User: How can a helix fit a site that mixes greasy side chains with exposed backbone and positive charges? That is the problem posed by this patch of RuvC, the bacterial crossover junction endodeoxyribonuclease.

Target: MKSRVLGVDPGSAATGWALVTAEGNRFRVEDSGVVRTPSGERAQRLAVLFKEFSTIVERLKPECAAVESGFFGKNPKSGLSLAESRGVLLAALGLQNISVHSYSPAEVKSAIVGNGRADKQQIVYMVVRLLALSKNPPQDAADAMAIAMTHLQLRKWPGR

Starting minibinder: DRDLRKFLEAFYGELDRFREAVRAGDALAVHASYFLLVQISRAFADHFRRNRDRMSGEVRRAWERAAERIAEEMRRARRIYDEVMRRAQ

The two are predicted to dock like this:
């Protein structure tokens, strides 16, 4: 059974993405990267994000997307910026009829590390090991890989 | 059966790595091996379900016996995994 899941790590200035495949008993990264928004007005930055991410989705043609859910942290302003970026990504996926599955940061950490309070180094270590990567990916891409793998781990199987 | 042999090699190979990680007290390695054991088990069950109607009786029984062994090993691995993760918190 093959499953092609696009993991998405929304960010106000950088959005990580990774296409992860579960093929038989193996996980593999087909492609990954980061969309960086230039400085400038918020509307322009979101437009760049929408355009570039839409192109990526159209090229990759994933079966579905796993997107990290919002987190209301210490700073309400960065929470709003994150929510706006996430909304743009969801719109791009929706326009291309890609089904979306959301996972909280704690769900991703628990699935990938076994601990909902995992740090960044532990996420990178696990991603490298589980995907058999030859070198450490950039953090944003590693987070996107972790999100995709969370979906692959938690999804329902045929026949229950 | 060639497919059955491949699945069993993958499963028991990862089970050995799981056991080694437990002995070493390496909780991250324990979690990684357990994660992969679950994936292998799911792939095994999916392959068997998809192909059982085309199997001879002899081949089907071999897959059934293997499924029972994998289930027993996974139950033991789950108990060990839970204890290791509990201690690591």
């Amino acid at each position: 059974m093959k499953s092609r899941v696009l993991g998405v790590d929304p960010g106000s200035a950088a959005t990580g993405w990774a296409l992860v495949t579960a093929e038989g008993n193996r996980f593999r990264v087909e492609d990954s990267g980061v969309v960086r928004t230039p400085s400038g007005e918020r509307a322009q930055r979101l437009a760049v994000l929408f355009k570039e991410f839409s192109t990526i989705v159209e090229r990759l043609k994933p079966e579905c997307a796993a997107v990290e859910s919002g987190f209301f942290g210490k700073n309400p302003k960065s929470g709003l910026s994150l929510a706006e970026s996430r909304g743009v990504l969801l719109a791009a996926l929706g326009l291309q009829n890609i089904s979306v599955h959301s996972y909280s940061p704690a769900e991703v950490k628990s699935a990938i590390v076994g601990n909902g309070r995992a740090d960044k180094q532990q996420i990178v270590y696990m991603v490298v090991r589980l995907l058999a990567l030859s070198k450490n990916p950039p953090q944003d891409a590693a987070d996107a890989m972790a999100i995709a793998m969370t979906h692959l781990q938690l999804r329902k199987w045929p026949g229950r | 059966d060639r497919d059955l042999r491949k699945f069993l090699e993958a499963f028991y190979g990862e089970l050995d790595r799981f056991r080694e990680a437990v002995r070493a007290g390496d909780a991250l390695a324990v979690h990684a091996s357990y994660f992969l054991l679950v994936q292998i088990s799911r792939a095994f069950a999916d392959h068997f379900r998809r192909n059982r109607d085309r199997m001879s009786g002899e081949v089907r029984r071999a897959w059934e016996r293997a499924a029972e062994r994998i289930a027993e090993e996974m139950r033991r691995a789950r108990r060990i995994y839970d204890e290791v993760m509990r201690r690591a918190q």

Model: It has to cover nonpolar surface without stranding polar groups. All structures and effects here come from computation, not experiment. Mutated residues are the binder's, and the partners they touch are the target's. Each mutant builds on the best design so far, the baseline.

User: Leu28 touches Tyr125 and Met126, while Phe35 sits among Phe27, Ile112, Leu130, Met149 and Gln153. Could glycine in place of Leu28, with tyrosine in place of Phe35, weaken the interaction?

Model: Yes, predicted binding falls sharply, and no reliable pose emerges. Glycine may cost packing and helix stability, and tyrosine may bury a hydroxyl unfavorably, but their effects can't be separated.

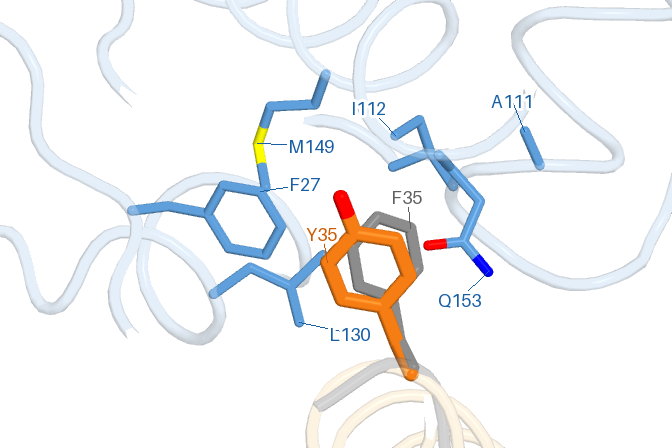
Tyrosine (orange) in place of Phe35 (gray), overlaid on the earlier pose, with target Phe27, Ile112 and Leu130 in blue. Only one of the repeated predictions is pictured each time, with dashes for its possible hydrogen bonds; a bond that most other predictions lack is treated as absent in the text.

User: Ala29 grazes Arg129. True or false: proline in place of Ala29 changes binding very little.

Model: True, as modelled, so the baseline stays. Proline brushes Tyr125, and may be tolerated because it lies near the start of the second helix.

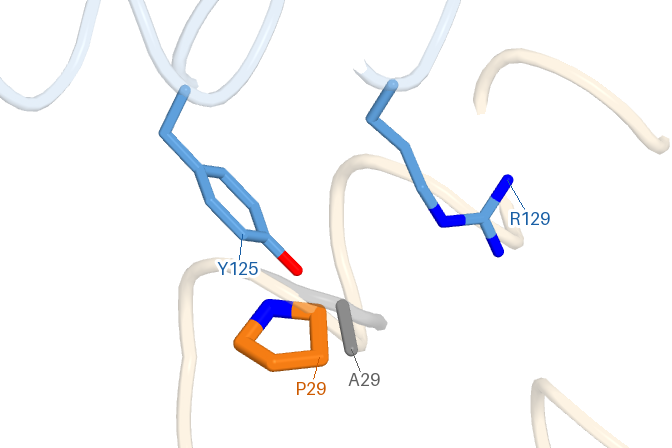
Proline in place of Ala29, with target Tyr125 and Arg129.

User: Leu36 touches Phe27 and Leu130; Gln39 meets Asn25 and Phe27 and hydrogen-bonds to Gly24's backbone. Could isoleucine in place of Leu36, with arginine in place of Gln39, tighten the hold?

Model: No, a looser hold is predicted. Ile36 loses Phe27 and Arg39 lacks the hydrogen bond. Either loss could outweigh a new salt bridge from binder Glu14 to Arg129.

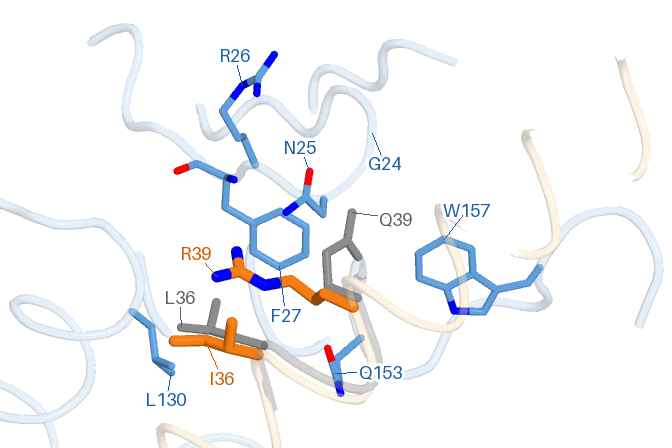
Isoleucine in place of Leu36 and arginine in place of Gln39, with target Gly24, Phe27 and Leu130.

User: Lys6 has no steady partner. Could glutamate in place of Lys6, with methionine in place of Gln39, weaken the interaction?

Model: Unlikely; it is expected to strengthen, and both mutations enter the baseline. Met39 gives up the hydrogen bond and lies against Phe27, Leu152 and Trp157, plausibly a good home for a flexible, nonpolar chain. Glu6 makes no lasting contact, though it may contribute.

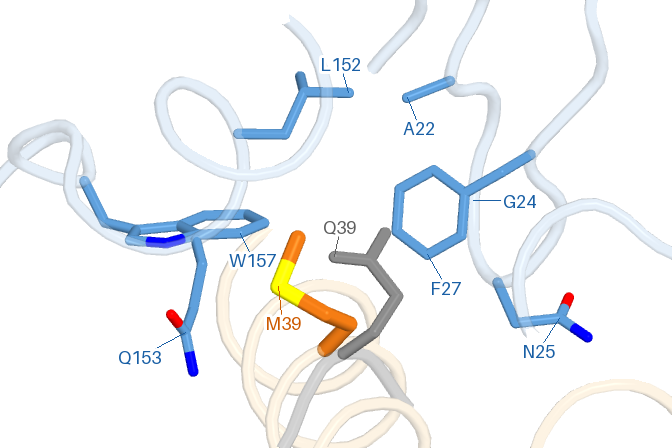
Methionine in place of Gln39, with target Phe27, Leu152 and Trp157.

User: True or false: histidine in place of Leu28, which rests on Tyr125 and Met126, makes little difference.

Model: False; predicted binding deteriorates. Histidine keeps Tyr125 but trades Met126 for Gln122, probably sacrificing useful nonpolar packing.

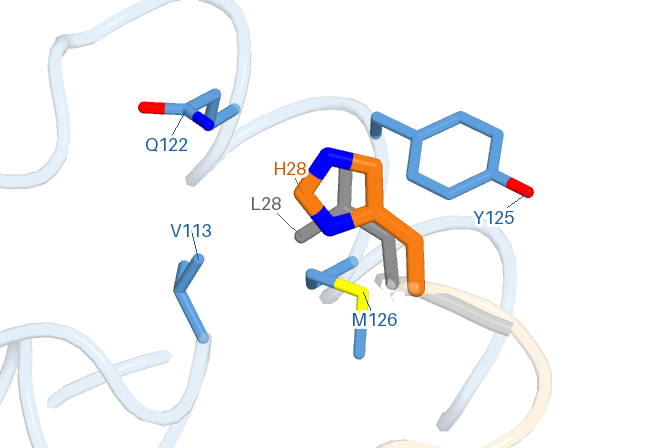
Histidine in place of Leu28, with target Gln122, Tyr125 and Met126.

User: Asp82, on the third helix, has no regular target contact. Could arginine in place of Asp82 give a tighter hold?

Model: No, the modelled hold stays similar. Arginine finds no partner either, and isn't kept.

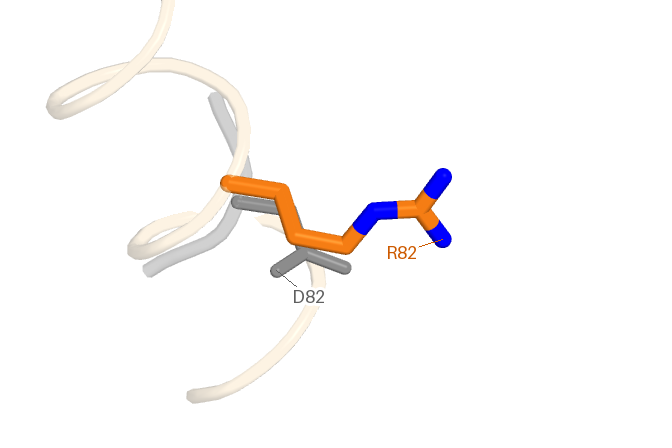
Arginine in place of Asp82, with no target residue nearby.

User: Could isoleucine in place of Leu28 weaken the interaction at Tyr125 and Met126?

Model: Yes, weaker binding is predicted. Both contacts survive, but binder His31 loses Met126. Branching nearer the backbone may disturb the local fit.

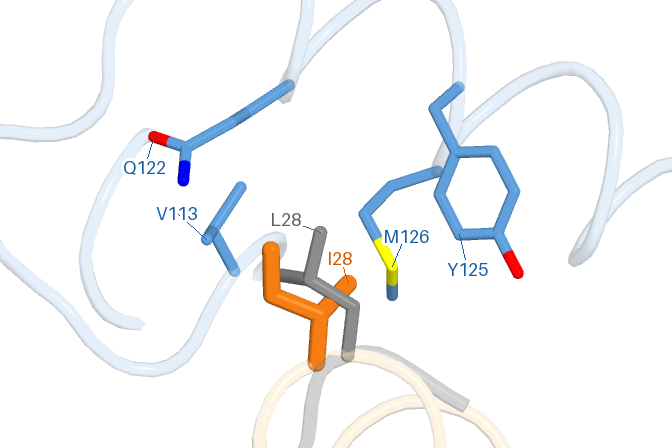
Isoleucine in place of Leu28, with target Tyr125 and Met126.

User: Ile40 leans on Asn25. True or false: threonine in place of Ile40 hardly alters binding.

Model: True, by prediction. Threonine still reaches Asn25, suggesting this contact doesn't need isoleucine's greasiness. The baseline stands.

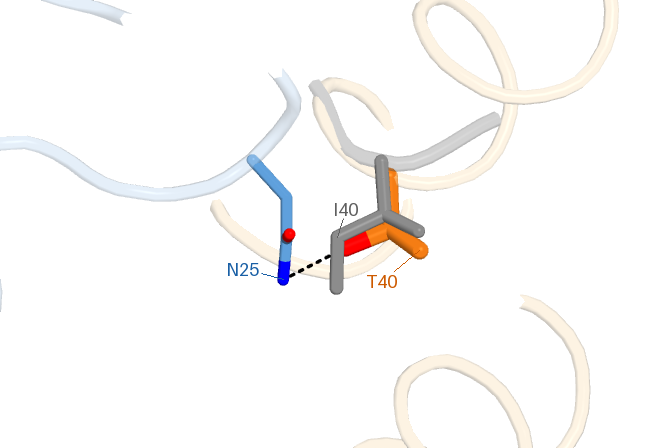
Threonine in place of Ile40, with target Asn25.

User: His31 hydrogen-bonds to the backbone of Ala111, Ile112 and Gly114 and touches Val113 and Met126; Arg49 touches Arg160. Could isoleucine in place of His31, with tryptophan in place of Arg49, tighten the hold?

Model: No, the computed hold loosens. Ile31 retains Val113 and Met126 but cannot make those hydrogen bonds, and Trp49 has no steady partner. Either mutation may be responsible.

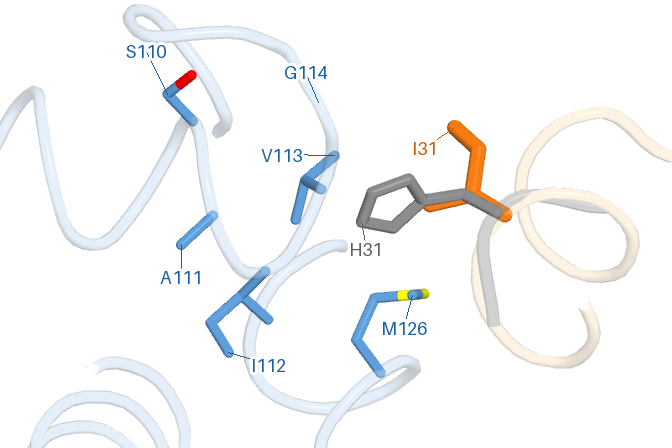
Isoleucine in place of His31, with target Ala111, Ile112 and Gly114.

User: Ala43 now touches only Gly24. Could methionine in place of Ala43 weaken the interaction?

Model: Unlikely; stronger binding is predicted, and this mutant becomes the baseline. Met43 reaches Asn25, Phe27 and Trp157, apparently extending the nonpolar cover that binder Met39 provides one helical turn away.

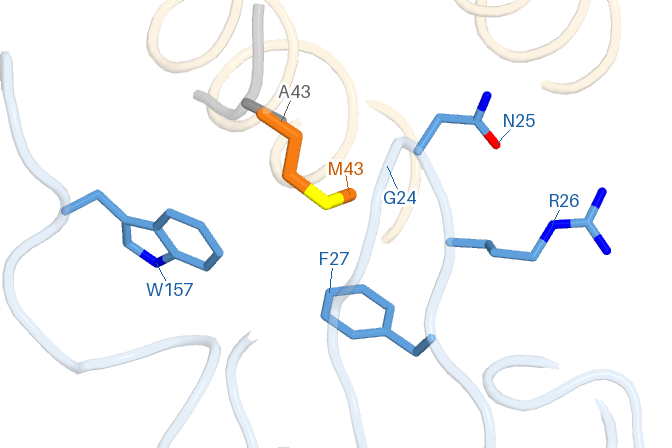
Methionine in place of Ala43, with target Asn25, Phe27 and Trp157.

User: Asn51 lacks a consistent partner. True or false: histidine in place of Asn51 changes binding very little.

Model: True in the model, presumably because histidine also stays off the target. It isn't carried forward.

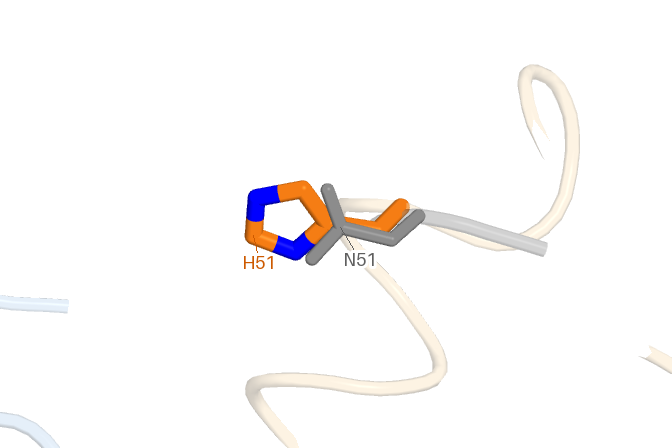
Histidine in place of Asn51, with no target residue nearby.

User: His31 now bonds to the backbone of Ala111 and Ile112 and touches Val113, Gly114 and Met126. Could arginine in place of His31 give a tighter hold?

Model: Yes, a tighter hold is predicted, and arginine joins the baseline. Its partners are identical, so contacts alone don't explain the gain. Its longer reach and multiple donors may improve the hydrogen-bond geometry.

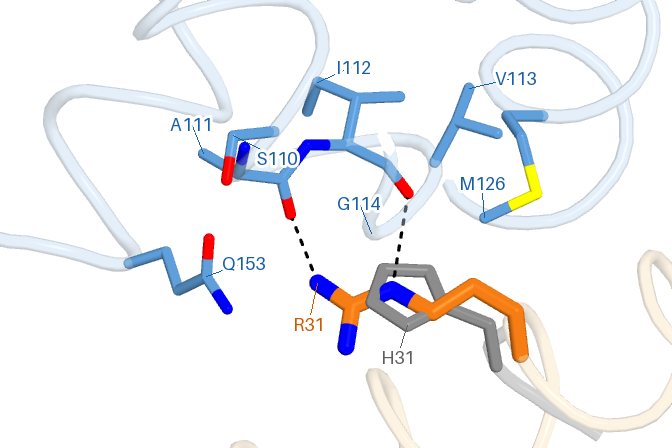
Arginine in place of His31, with target Ala111, Ile112 and Met126.

User: Ala32 sits against Met126 and Arg129. Could threonine in place of Ala32 weaken the interaction?

Model: Yes, the predicted loss is large. Threonine adds contact with Leu130, but binder Leu28 loses Met126 and binder Ser33 loses its hydrogen bond to Arg129. The extra bulk probably crowds a close fit.

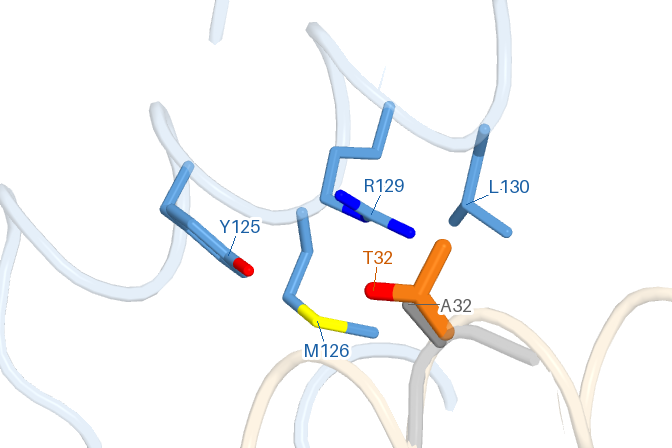
Threonine in place of Ala32, with target Met126, Arg129 and Leu130.

User: True or false: leucine in place of Arg31, which bonds to Ala111 and Ile112, matters little.

Model: False; computed binding deteriorates greatly. Leucine touches Val113 and Met126 but makes neither backbone bond, suggesting that packing alone is insufficient here.

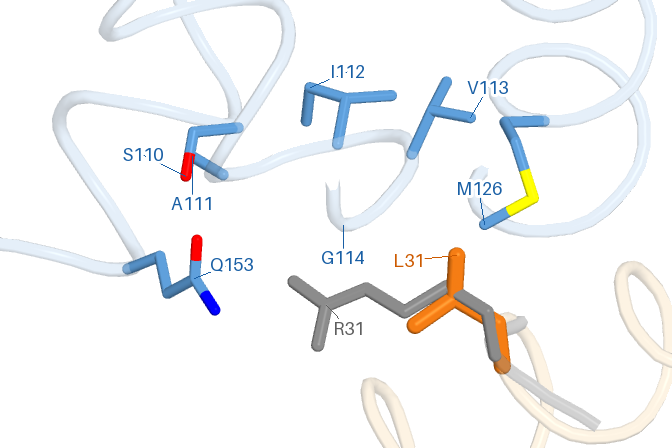
Leucine in place of Arg31, with target Ala111, Ile112 and Val113.

User: Ile40 now only skims Asn25. Could histidine in place of Ile40 tighten the hold?

Model: No, it is expected to loosen. Histidine gains a hydrogen bond to Asn25's backbone, which perhaps fails to repay the cost of shedding water.

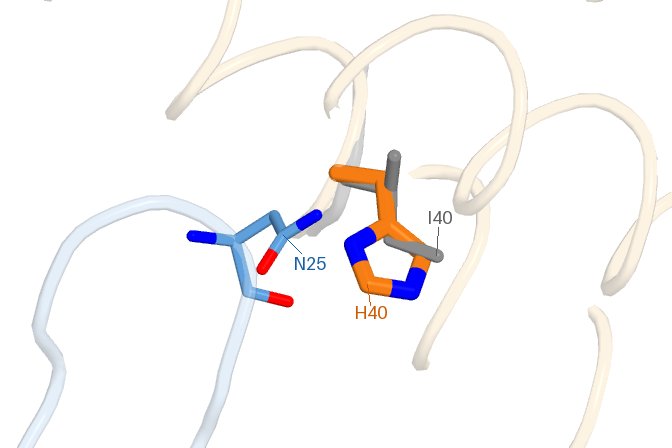
Histidine in place of Ile40, with target Asn25.

User: Beside that same Ile40, Met43 covers Asn25, Phe27 and Trp157. Could tyrosine in place of Ile40, with aspartate in place of Met43, weaken the interaction?

Model: Yes, modelled binding weakens. The pose shifts, Tyr40 meets Arg26, and Asp43 hydrogen-bonds to Asn25 but leaves both aromatic rings. Lost packing is a plausible cause, though tyrosine may share the blame.

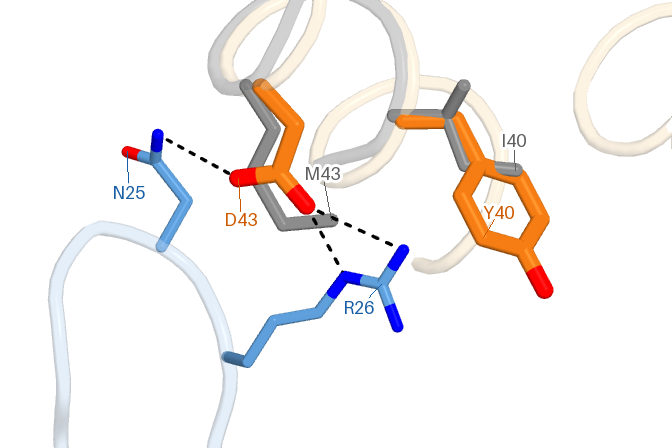
Tyrosine in place of Ile40 and aspartate in place of Met43, with the old binder overlaid on the new pose, beside target Asn25 and Arg26.

User: Which design comes out best?

Model: The one carrying Glu6, Arg31, Met39 and Met43. It is predicted to bind far better than the start, with a confidently modelled interface.

Final sequence: DRDLREFLEAFYGELDRFREAVRAGDALAVRASYFLLVMISRMFADHFRRNRDRMSGEVRRAWERAAERIAEEMRRARRIYDEVMRRAQ

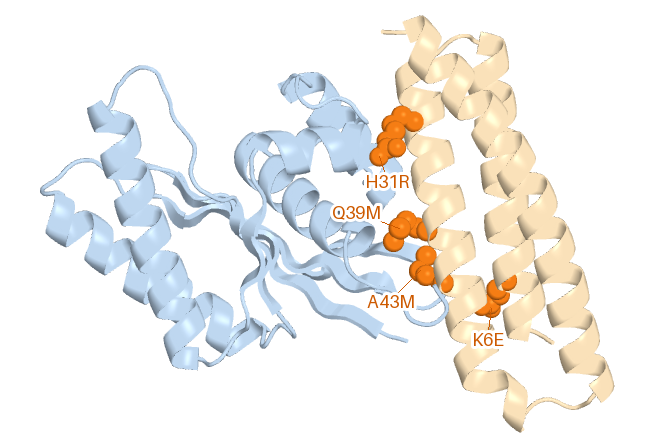
The final complex, with the target pale blue, the binder pale orange and mutated side chains as orange spheres.

User: What does this target want from a binder?

Model: The predictions favor an interface carried by the binder's second helix. Position 31 wants a hydrogen-bond donor for the backbone of target Ala111 and Ile112, with arginine preferred to histidine. Flexible nonpolar chains at 39 and 43 suit target Phe27 and Trp157, although methionine at 39 is never assessed alone. Leucine at 28 and a small alanine at 32 fit around target Met126. Binder Phe35 and Leu36 cover target Leu130 and seem worth keeping, on the evidence of paired mutations only.

The predictions disfavor aliphatic chains at 31, branching near the backbone at 28 or 32, histidine at 28 or 40, and possibly negative charge at 43. An added contact or hydrogen bond is no sure gain, especially if it disturbs the neighboring fit.